Researcher: Our nanobody covers a patch of helices and neighbouring loops on acylphosphatase from Synechococcus sp.

Target: MSDRVRVHVWIRGRVQGVGFRAHTEAMALHAGVQGWVRNLRDGRVEAVFEGSPAAVEAMLRWCQQGSPGSVVEAIEQRSEPPEGLPTFEIRPTV

Starting binder: EVQLVESGGGLVQAGGSLRLSCVASGITDSHYAPAWYRQPPGNERDWVATIMLDPFVNADSVKGRFTVSRDNAKNTLYLQMNSLEPEDTATYYCWDMIVKIWGQGTLVTVSS

Predicted complex (target, then binder):
Amino acid sequence: MSDRVRVHVWIRGRVQGVGFRAHTEAMALHAGVQGWVRNLRDGRVEAVFEGSPAAVEAMLRWCQQGSPGSVVEAIEQRSEPPEGLPTFEIRPTV
Amino acid sequence: EVQLVESGGGLVQAGGSLRLSCVASGITDSHYAPAWYRQPPGNERDWVATIMLDPFVNADSVKGRFTVSRDNAKNTLYLQMNSLEPEDTATYYCWDMIVKIWGQGTLVTVSS
Repeated sequence: MSDRVRVHVWIRGRVQGVGFRAHTEAMALHAGVQGWVRNLRDGRVEAVFEGSPAAVEAMLRWCQQGSPGSVVEAIEQRSEPPEGLPTFEIRPTV
Repeated sequence: EVQLVESGGGLVQAGGSLRLSCVASGITDSHYAPAWYRQPPGNERDWVATIMLDPFVNADSVKGRFTVSRDNAKNTLYLQMNSLEPEDTATYYCWDMIVKIWGQGTLVTVSS
């Protein structure tokens, strides 16, 4: 019986145009995390990670470093009730 | 110790194609090299493409022209480059996001 957690993040910095969303999806697939990631028109990256506590924690640690060429200045995060997301996807910019 | 070795670079005419390879060796534990970067002479190393289902999430300058694939049995990441342009001239690198290492790079020169 595995616990499932959901963490919603907003990431500020030089995080767009540097492969951040693509690497987030790659890491999520590698770690077995469901959710989504998208760019925001204000320059941030928004993501949701659902999965085991350990897998979600790994995603959060990765987001603090980001992809090569990115600069992560701040991460706001909120815990949310899991939604039961089936996959990980990149969503359209909003 | 994990090592990444890129190959397949060379001189190609504009409009041509090349396929690059990145072979991982010395694997002991977890490793994952999902992405290609490139460094034009005298410039920063920029992200090019990452393995994913939709190649149109790749860098704007290469969207629709470059495709990443992987052969897990050979621990090899590929970059298929089509419709090459002189601005694609650069040293191409793969990057392992788990152990955070680069390969030595392979030079691609696109002549006009």

Modeller: Every structure and binding change here is computed, not measured. Numbering is sequential along each chain, rather than by an antibody scheme.

Researcher: True or false: changing the binder's histidine 31 to serine, threonine 50 to tyrosine and methionine 52 to valine weakens binding. In CDR1, His31 grazes target His30; in CDR2, both others touch target Ala22, and Met52 also Ile90.

Modeller: True, predicted binding is weaker. No reliable pose emerges to explain why.

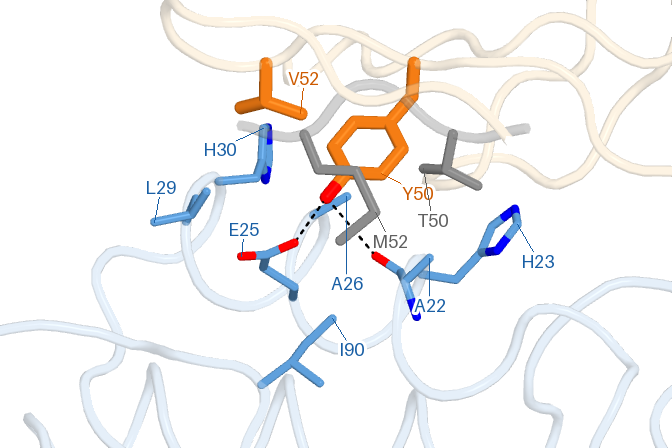
Threonine 50 to tyrosine and methionine 52 to valine near target Ala22 and Ile90, with old side chains gray, new ones orange and target residues blue. Here and below, any dashes link polar atoms that lie close in one sampled model; some don't hold up in repeat predictions, and the text doesn't count them.

Researcher: Would alanine 35 to valine bind more strongly or weakly? This CDR1 alanine rests against target His23.

Modeller: Far more weakly, by prediction. The mutant cannot be placed confidently, but valine's branching may crowd that spot.

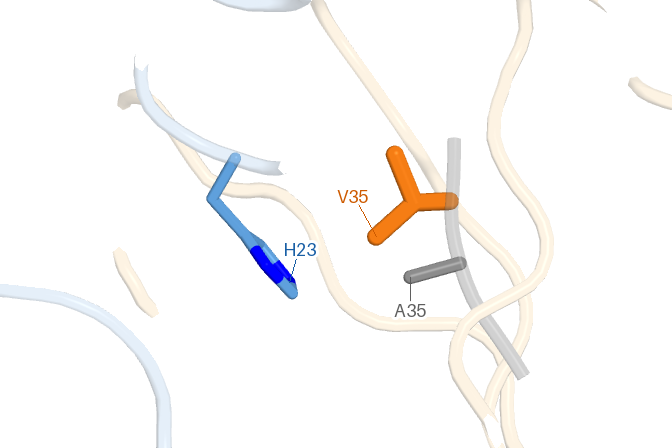
Alanine 35 to valine beside target His23.

Researcher: Should I worry about serine 30 to arginine, threonine 50 to serine and isoleucine 98 to valine? Ser30 brushes target His30, Thr50 meets target Ala22, and CDR3's Ile98 covers target Met27 and His30.

Modeller: Yes, predicted binding worsens greatly. Without a dependable pose, the cause stays open.

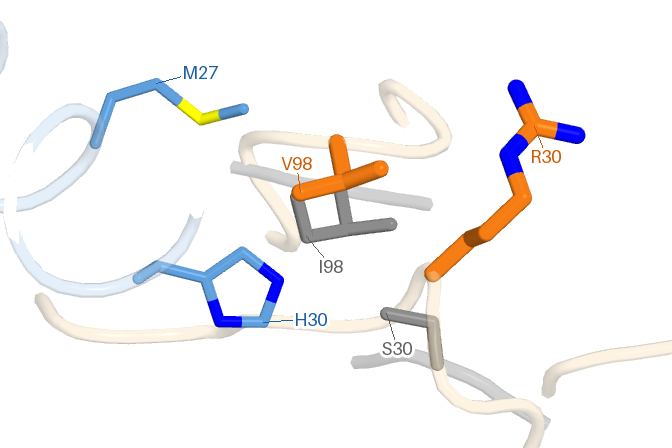
Isoleucine 98 to valine and serine 30 to arginine near target Met27 and His30.

Researcher: True or false: tyrosine 32 to aspartate, proline 55 to arginine and valine 57 to asparagine loosen binding. Tyr32 touches target Ala26 and His30; in CDR2, Pro55 has no lasting partner and Val57 meets target Ile90.

Modeller: False; modelled binding is far tighter, and this mutant replaces the start as the running best. Arg55 forms a salt bridge with target Glu25, lies against Leu29, and hydrogen-bonds to Thr87 and the Phe88 backbone. Asn57 touches target Ala22 and hydrogen-bonds to Glu25, while Asp32 makes no steady contact. Binder Glu44 also pairs with target Arg14. The polar network probably helps, though no substitution is isolated.

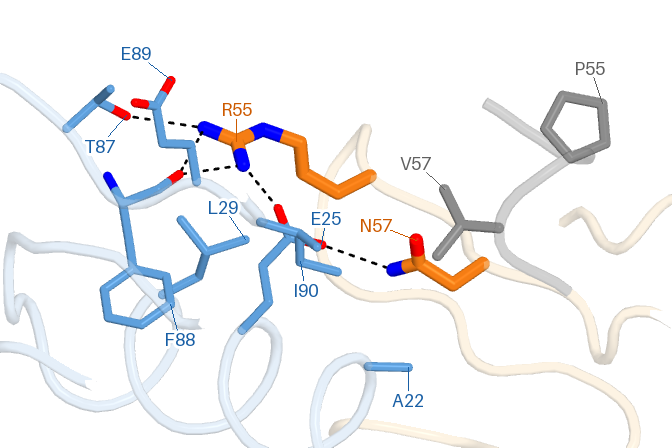
Proline 55 to arginine and valine 57 to asparagine near target Glu25, Thr87 and Phe88, with the old binder overlaid on the new pose.

Researcher: Stronger or weaker with lysine 100 to arginine? This CDR3 lysine hydrogen-bonds to target Gln65.

Modeller: Stronger in the prediction, so it is kept. Arginine retains that bond, lies against target Gln65 and bonds to the Gly66 backbone. Its broad guanidinium group likely bridges both acceptors.

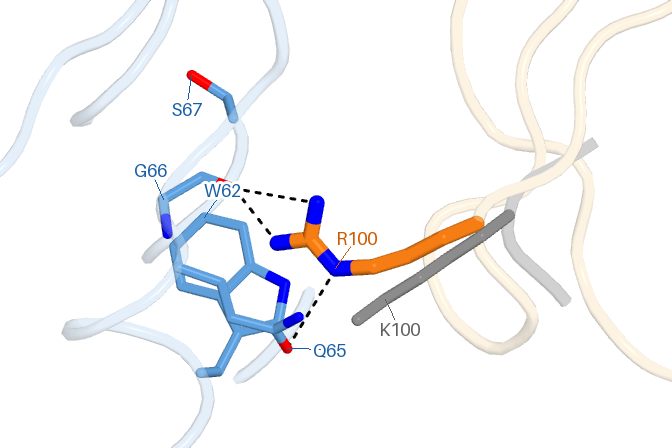
Lysine 100 to arginine beside target Gln65 and Gly66.

Researcher: Could isoleucine 98 to methionine wreck binding? Ile98 sits on target Met27 and His30.

Modeller: No, computed binding hardly moves, and isoleucine stays. Methionine covers the same pair, suggesting either hydrophobic chain serves.

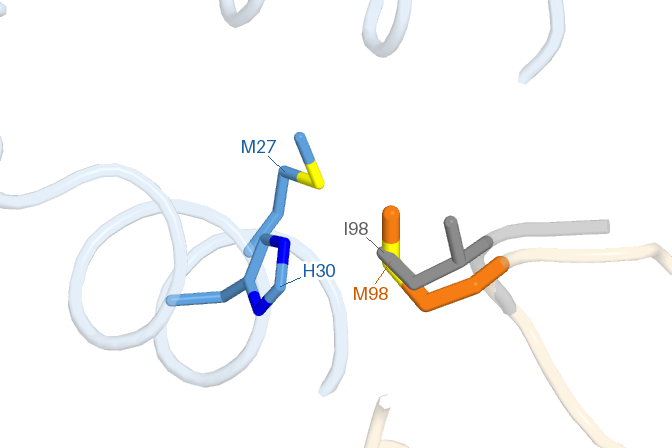
Isoleucine 98 to methionine against target Met27 and His30.

Researcher: True or false: arginine 55 to tyrosine, asparagine 57 to arginine and methionine 97 to isoleucine weaken binding. The first two bond to target Glu25; CDR3's Met97 touches target Ala26, Met27 and Trp62.

Modeller: True, predicted binding drops. Tyr55 hydrogen-bonds to target Glu25, Arg57 takes over the salt bridge, and Ile97 trades target Ala26 for His23. The bonds to target Thr87 and Phe88 vanish, so charge pairing alone may not suffice.

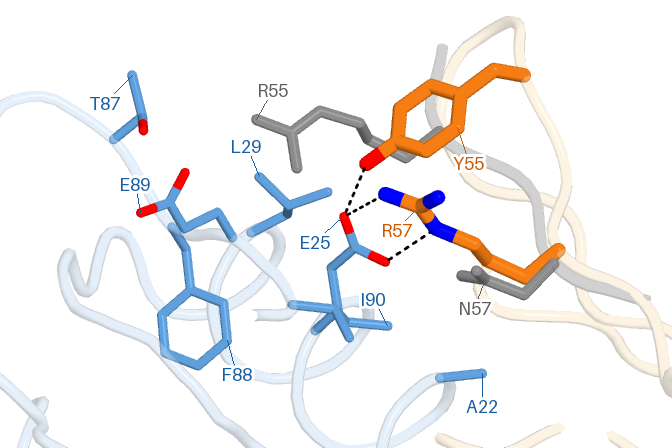
Arginine 55 to tyrosine and asparagine 57 to arginine around target Glu25, Thr87 and Ile90.

Researcher: Would proline 34 to methionine, methionine 52 to alanine and methionine 97 to isoleucine strengthen or weaken it? Pro34 now lacks a steady partner. Met52 touches target Ala26, Leu29 and His30; Met97 touches target Ala26, Met27 and Trp62.

Modeller: Strengthen it, by prediction, and all three carry forward. Met34 finds no lasting contact, Ala52 keeps only target Ala26, and Ile97 covers target His23, Ala26 and Met27. Binder Tyr37 gains a hydrogen bond to target His23, and binder Leu53 reaches target Leu29. Shorter side chains may seat the helix better.

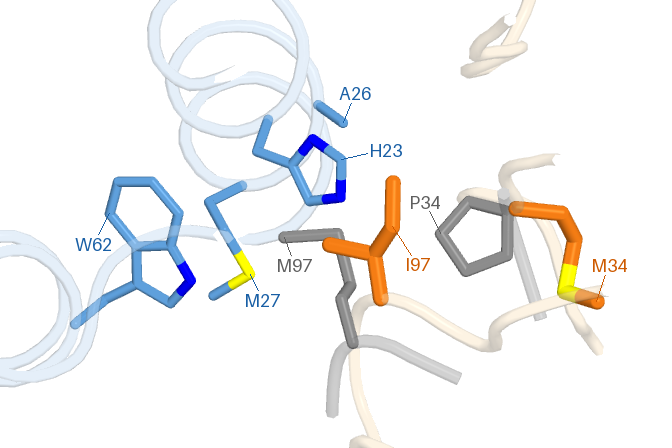
Methionine 97 to isoleucine and proline 34 to methionine with target His23, Ala26 and Met27.

Researcher: Should alanine 33 to tyrosine, asparagine 57 to leucine and isoleucine 97 to serine worry me? Ala33 grazes target Ala26, Asn57 bonds to target Glu25, and Ile97 has those helix contacts.

Modeller: Yes, expected binding falls sharply. Tyr33 meets target Ala26 and His30, but Leu57 loses the hydrogen bond, and Ser97 exchanges its packing for a bond to target His23. Those losses probably outweigh the gains.

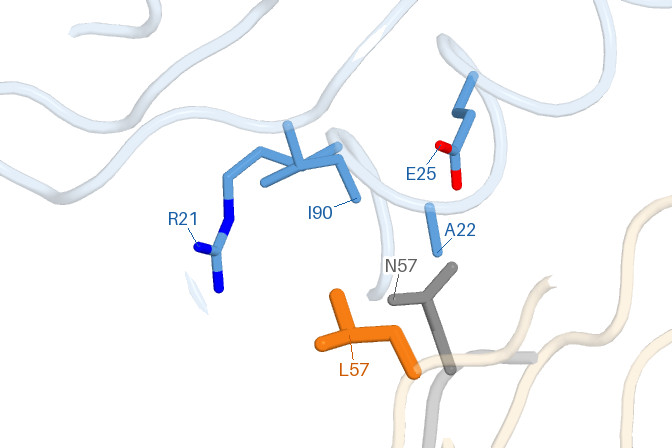
Asparagine 57 to leucine near target Ala22 and Glu25.

Researcher: True or false: alanine 35 to serine, alanine 52 to leucine and arginine 100 to lysine loosen binding. Ala35 skims target His23, Ala52 touches target Ala26, and Arg100 holds target Gln65 and Gly66.

Modeller: False; predicted binding is roughly equal, and the running best stands. Ser35 hydrogen-bonds to target His23, Leu52 adds target Glu25 and Leu29, and Lys100 loses the backbone bond. Gains and losses may cancel.

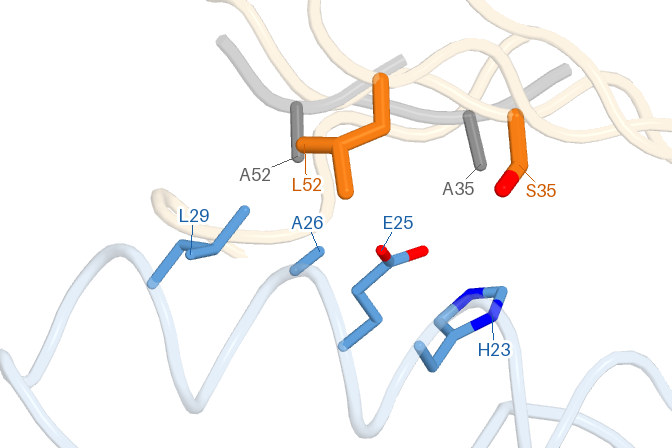
Alanine 52 to leucine and alanine 35 to serine near target His23, Ala26 and Leu29.

Researcher: Stronger or weaker with alanine 52 to tryptophan, tryptophan 95 to methionine and isoleucine 98 to asparagine? On the target, they respectively touch Ala26, Pro68, and Met27 with His30.

Modeller: Much weaker, as modelled. Trp52 spreads along the helix and Met95 keeps target Pro68, but Asn98 loses target Met27. Binder Arg55 and Asn57 each lose a hydrogen bond, perhaps displaced by the bulky ring.

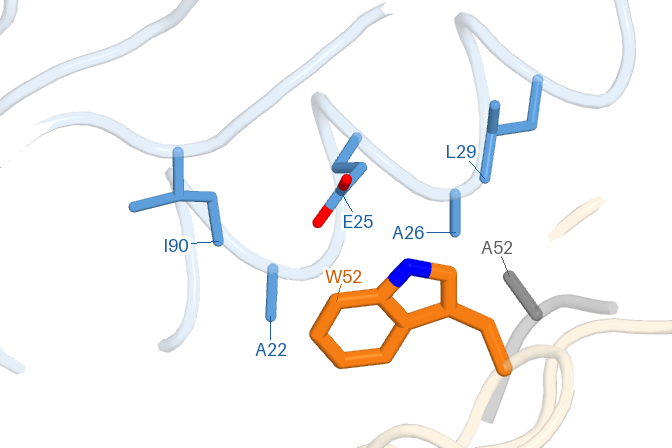
Alanine 52 to tryptophan against target Ala22, Glu25, Ala26 and Leu29.

Researcher: Need I fear aspartate 32 to asparagine, alanine 33 to asparagine and asparagine 57 to leucine? The first two brush target His30 and Ala26 respectively; Asn57 bonds to target Glu25.

Modeller: Yes, binding is predicted to worsen. Asn32 has no stable contact and Asn33 rests on target Ala26. Leu57 cannot make the hydrogen bond, and binder Arg55 loses target Leu29 and Thr87, again suggesting that this network matters.

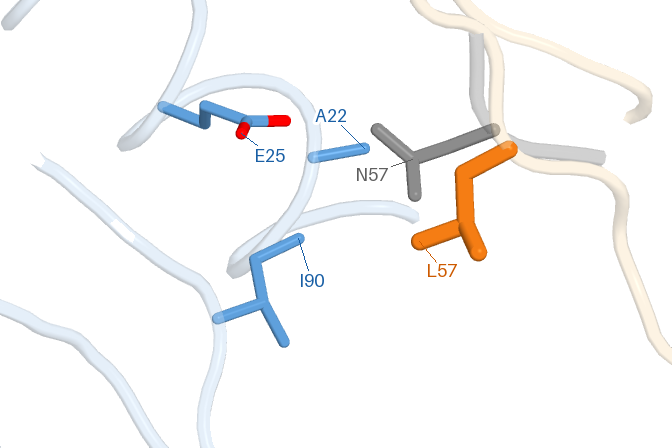
Asparagine 57 to leucine beside target Ala22, Glu25 and Ile90.

Researcher: True or false: threonine 28 to glycine weakens binding. This CDR1 residue has no persistent target contact.

Modeller: False; computed binding is similar, presumably because glycine makes none either. Threonine stays.

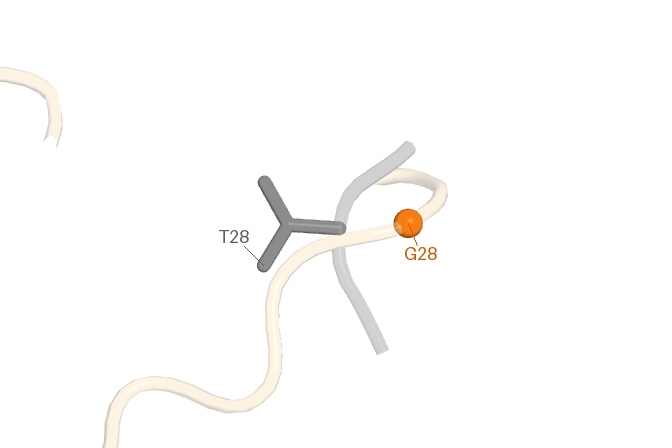
Threonine 28 to glycine, with no target residue close enough to draw.

Researcher: Would arginine 55 to histidine, isoleucine 98 to asparagine and arginine 100 to asparagine help or hurt? Their target partners include Glu25, Met27 and Gln65, respectively.

Modeller: Hurt greatly, the prediction says. His55 keeps target Glu25 and Leu29 but lacks the salt bridge and the bonds to Thr87 and Phe88. Asn98 merely grazes target His30, and Asn100 disengages. Several anchors likely weaken together.

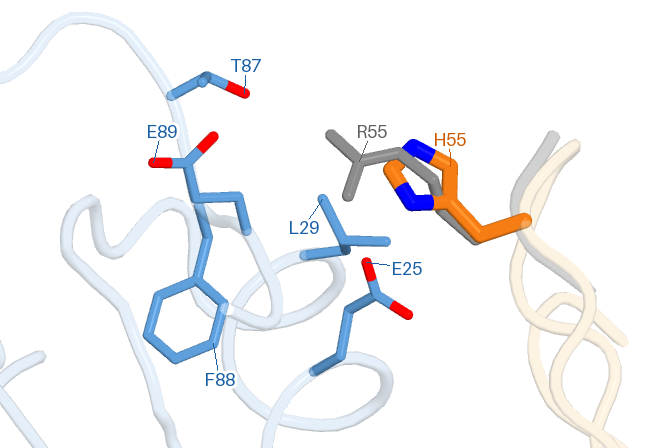
Arginine 55 to histidine near target Glu25, Leu29 and Thr87.

Researcher: Should I be uneasy about threonine 50 to tryptophan, tryptophan 95 to serine and arginine 100 to tyrosine? They lie against target Ala22, Pro68 and Gln65, respectively.

Modeller: Yes, predicted binding is far poorer. The pose is too uncertain for contacts to explain it.

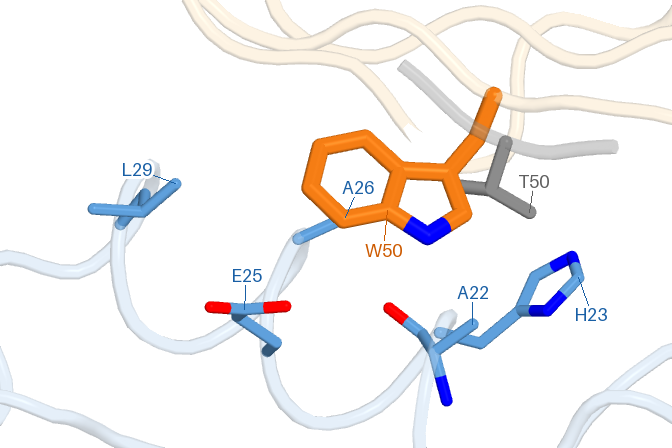
Threonine 50 to tryptophan near target Ala22 and His23.

Researcher: True or false: aspartate 32 to glutamate, alanine 52 to proline and isoleucine 97 to valine loosen binding. Asp32 skims target His30, Ala52 meets target Ala26, and Ile97 covers target His23, Ala26 and Met27.

Modeller: True, by a large predicted margin. Glu32 bonds to target His30, Pro52 keeps target Ala26, and Val97 touches only target His23 and Trp62. Binder Arg55 loses its salt bridge, possibly because proline reshapes CDR2.

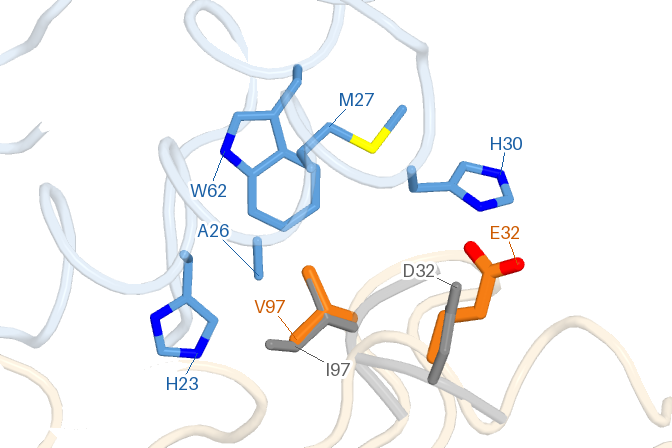
Isoleucine 97 to valine and aspartate 32 to glutamate near target His23, His30 and Trp62.

Researcher: Stronger or weaker with aspartate 29 to alanine? This CDR1 aspartate has no regular target partner.

Modeller: Neither; expected binding is comparable, and aspartate stays. Alanine also lacks a partner, so the charge probably contributes little.

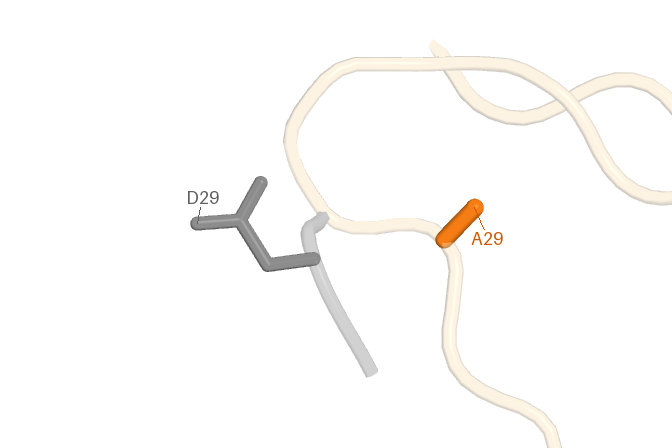
Aspartate 29 to alanine, with the old binder overlaid on the new pose and no target residue nearby.

Researcher: Which design comes out best?

Modeller: The one combining tyrosine 32 to aspartate, proline 34 to methionine, methionine 52 to alanine, proline 55 to arginine, valine 57 to asparagine, methionine 97 to isoleucine and lysine 100 to arginine. It is predicted to bind far better than the start, with a confidently modelled interface.

Final binder: EVQLVESGGGLVQAGGSLRLSCVASGITDSHDAMAWYRQPPGNERDWVATIALDRFNNADSVKGRFTVSRDNAKNTLYLQMNSLEPEDTATYYCWDIIVRIWGQGTLVTVSS

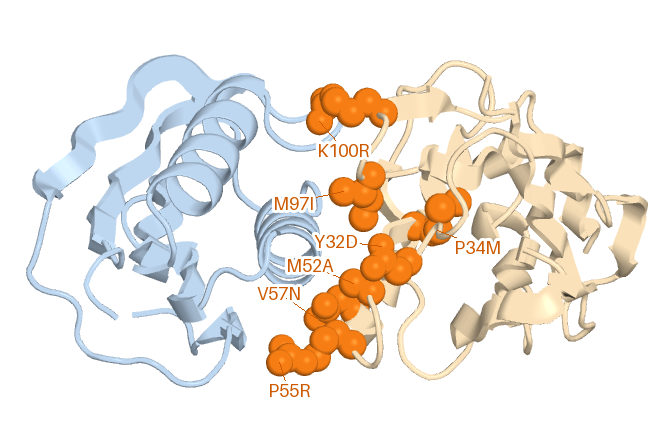
The final complex, with target pale blue, binder pale orange and substituted side chains as orange spheres.

Researcher: What does this target want from a binder?

Modeller: The predictions favor polar anchors around a hydrophobic centre. Binder Arg55 and Asn57 engage target Glu25, with the arginine also reaching target Thr87 and Phe88, while binder Arg100 holds target Gln65 and Gly66. Between them, binder positions 97 and 98 suit sizeable hydrophobic chains over target Met27. The framework supplies aromatic Tyr37, Trp47 and Trp102, which join Trp95 in covering the target's Val18 and Pro68 loops, and it pairs Glu44 with target Arg14.

They disfavor valine at binder position 35. Less certainly, since these substitutions come in groups, they disfavor aromatics at 50, tryptophan or proline at 52, leucine at 57, small polar residues at 97 or 98, and replacing Arg55 or Trp95.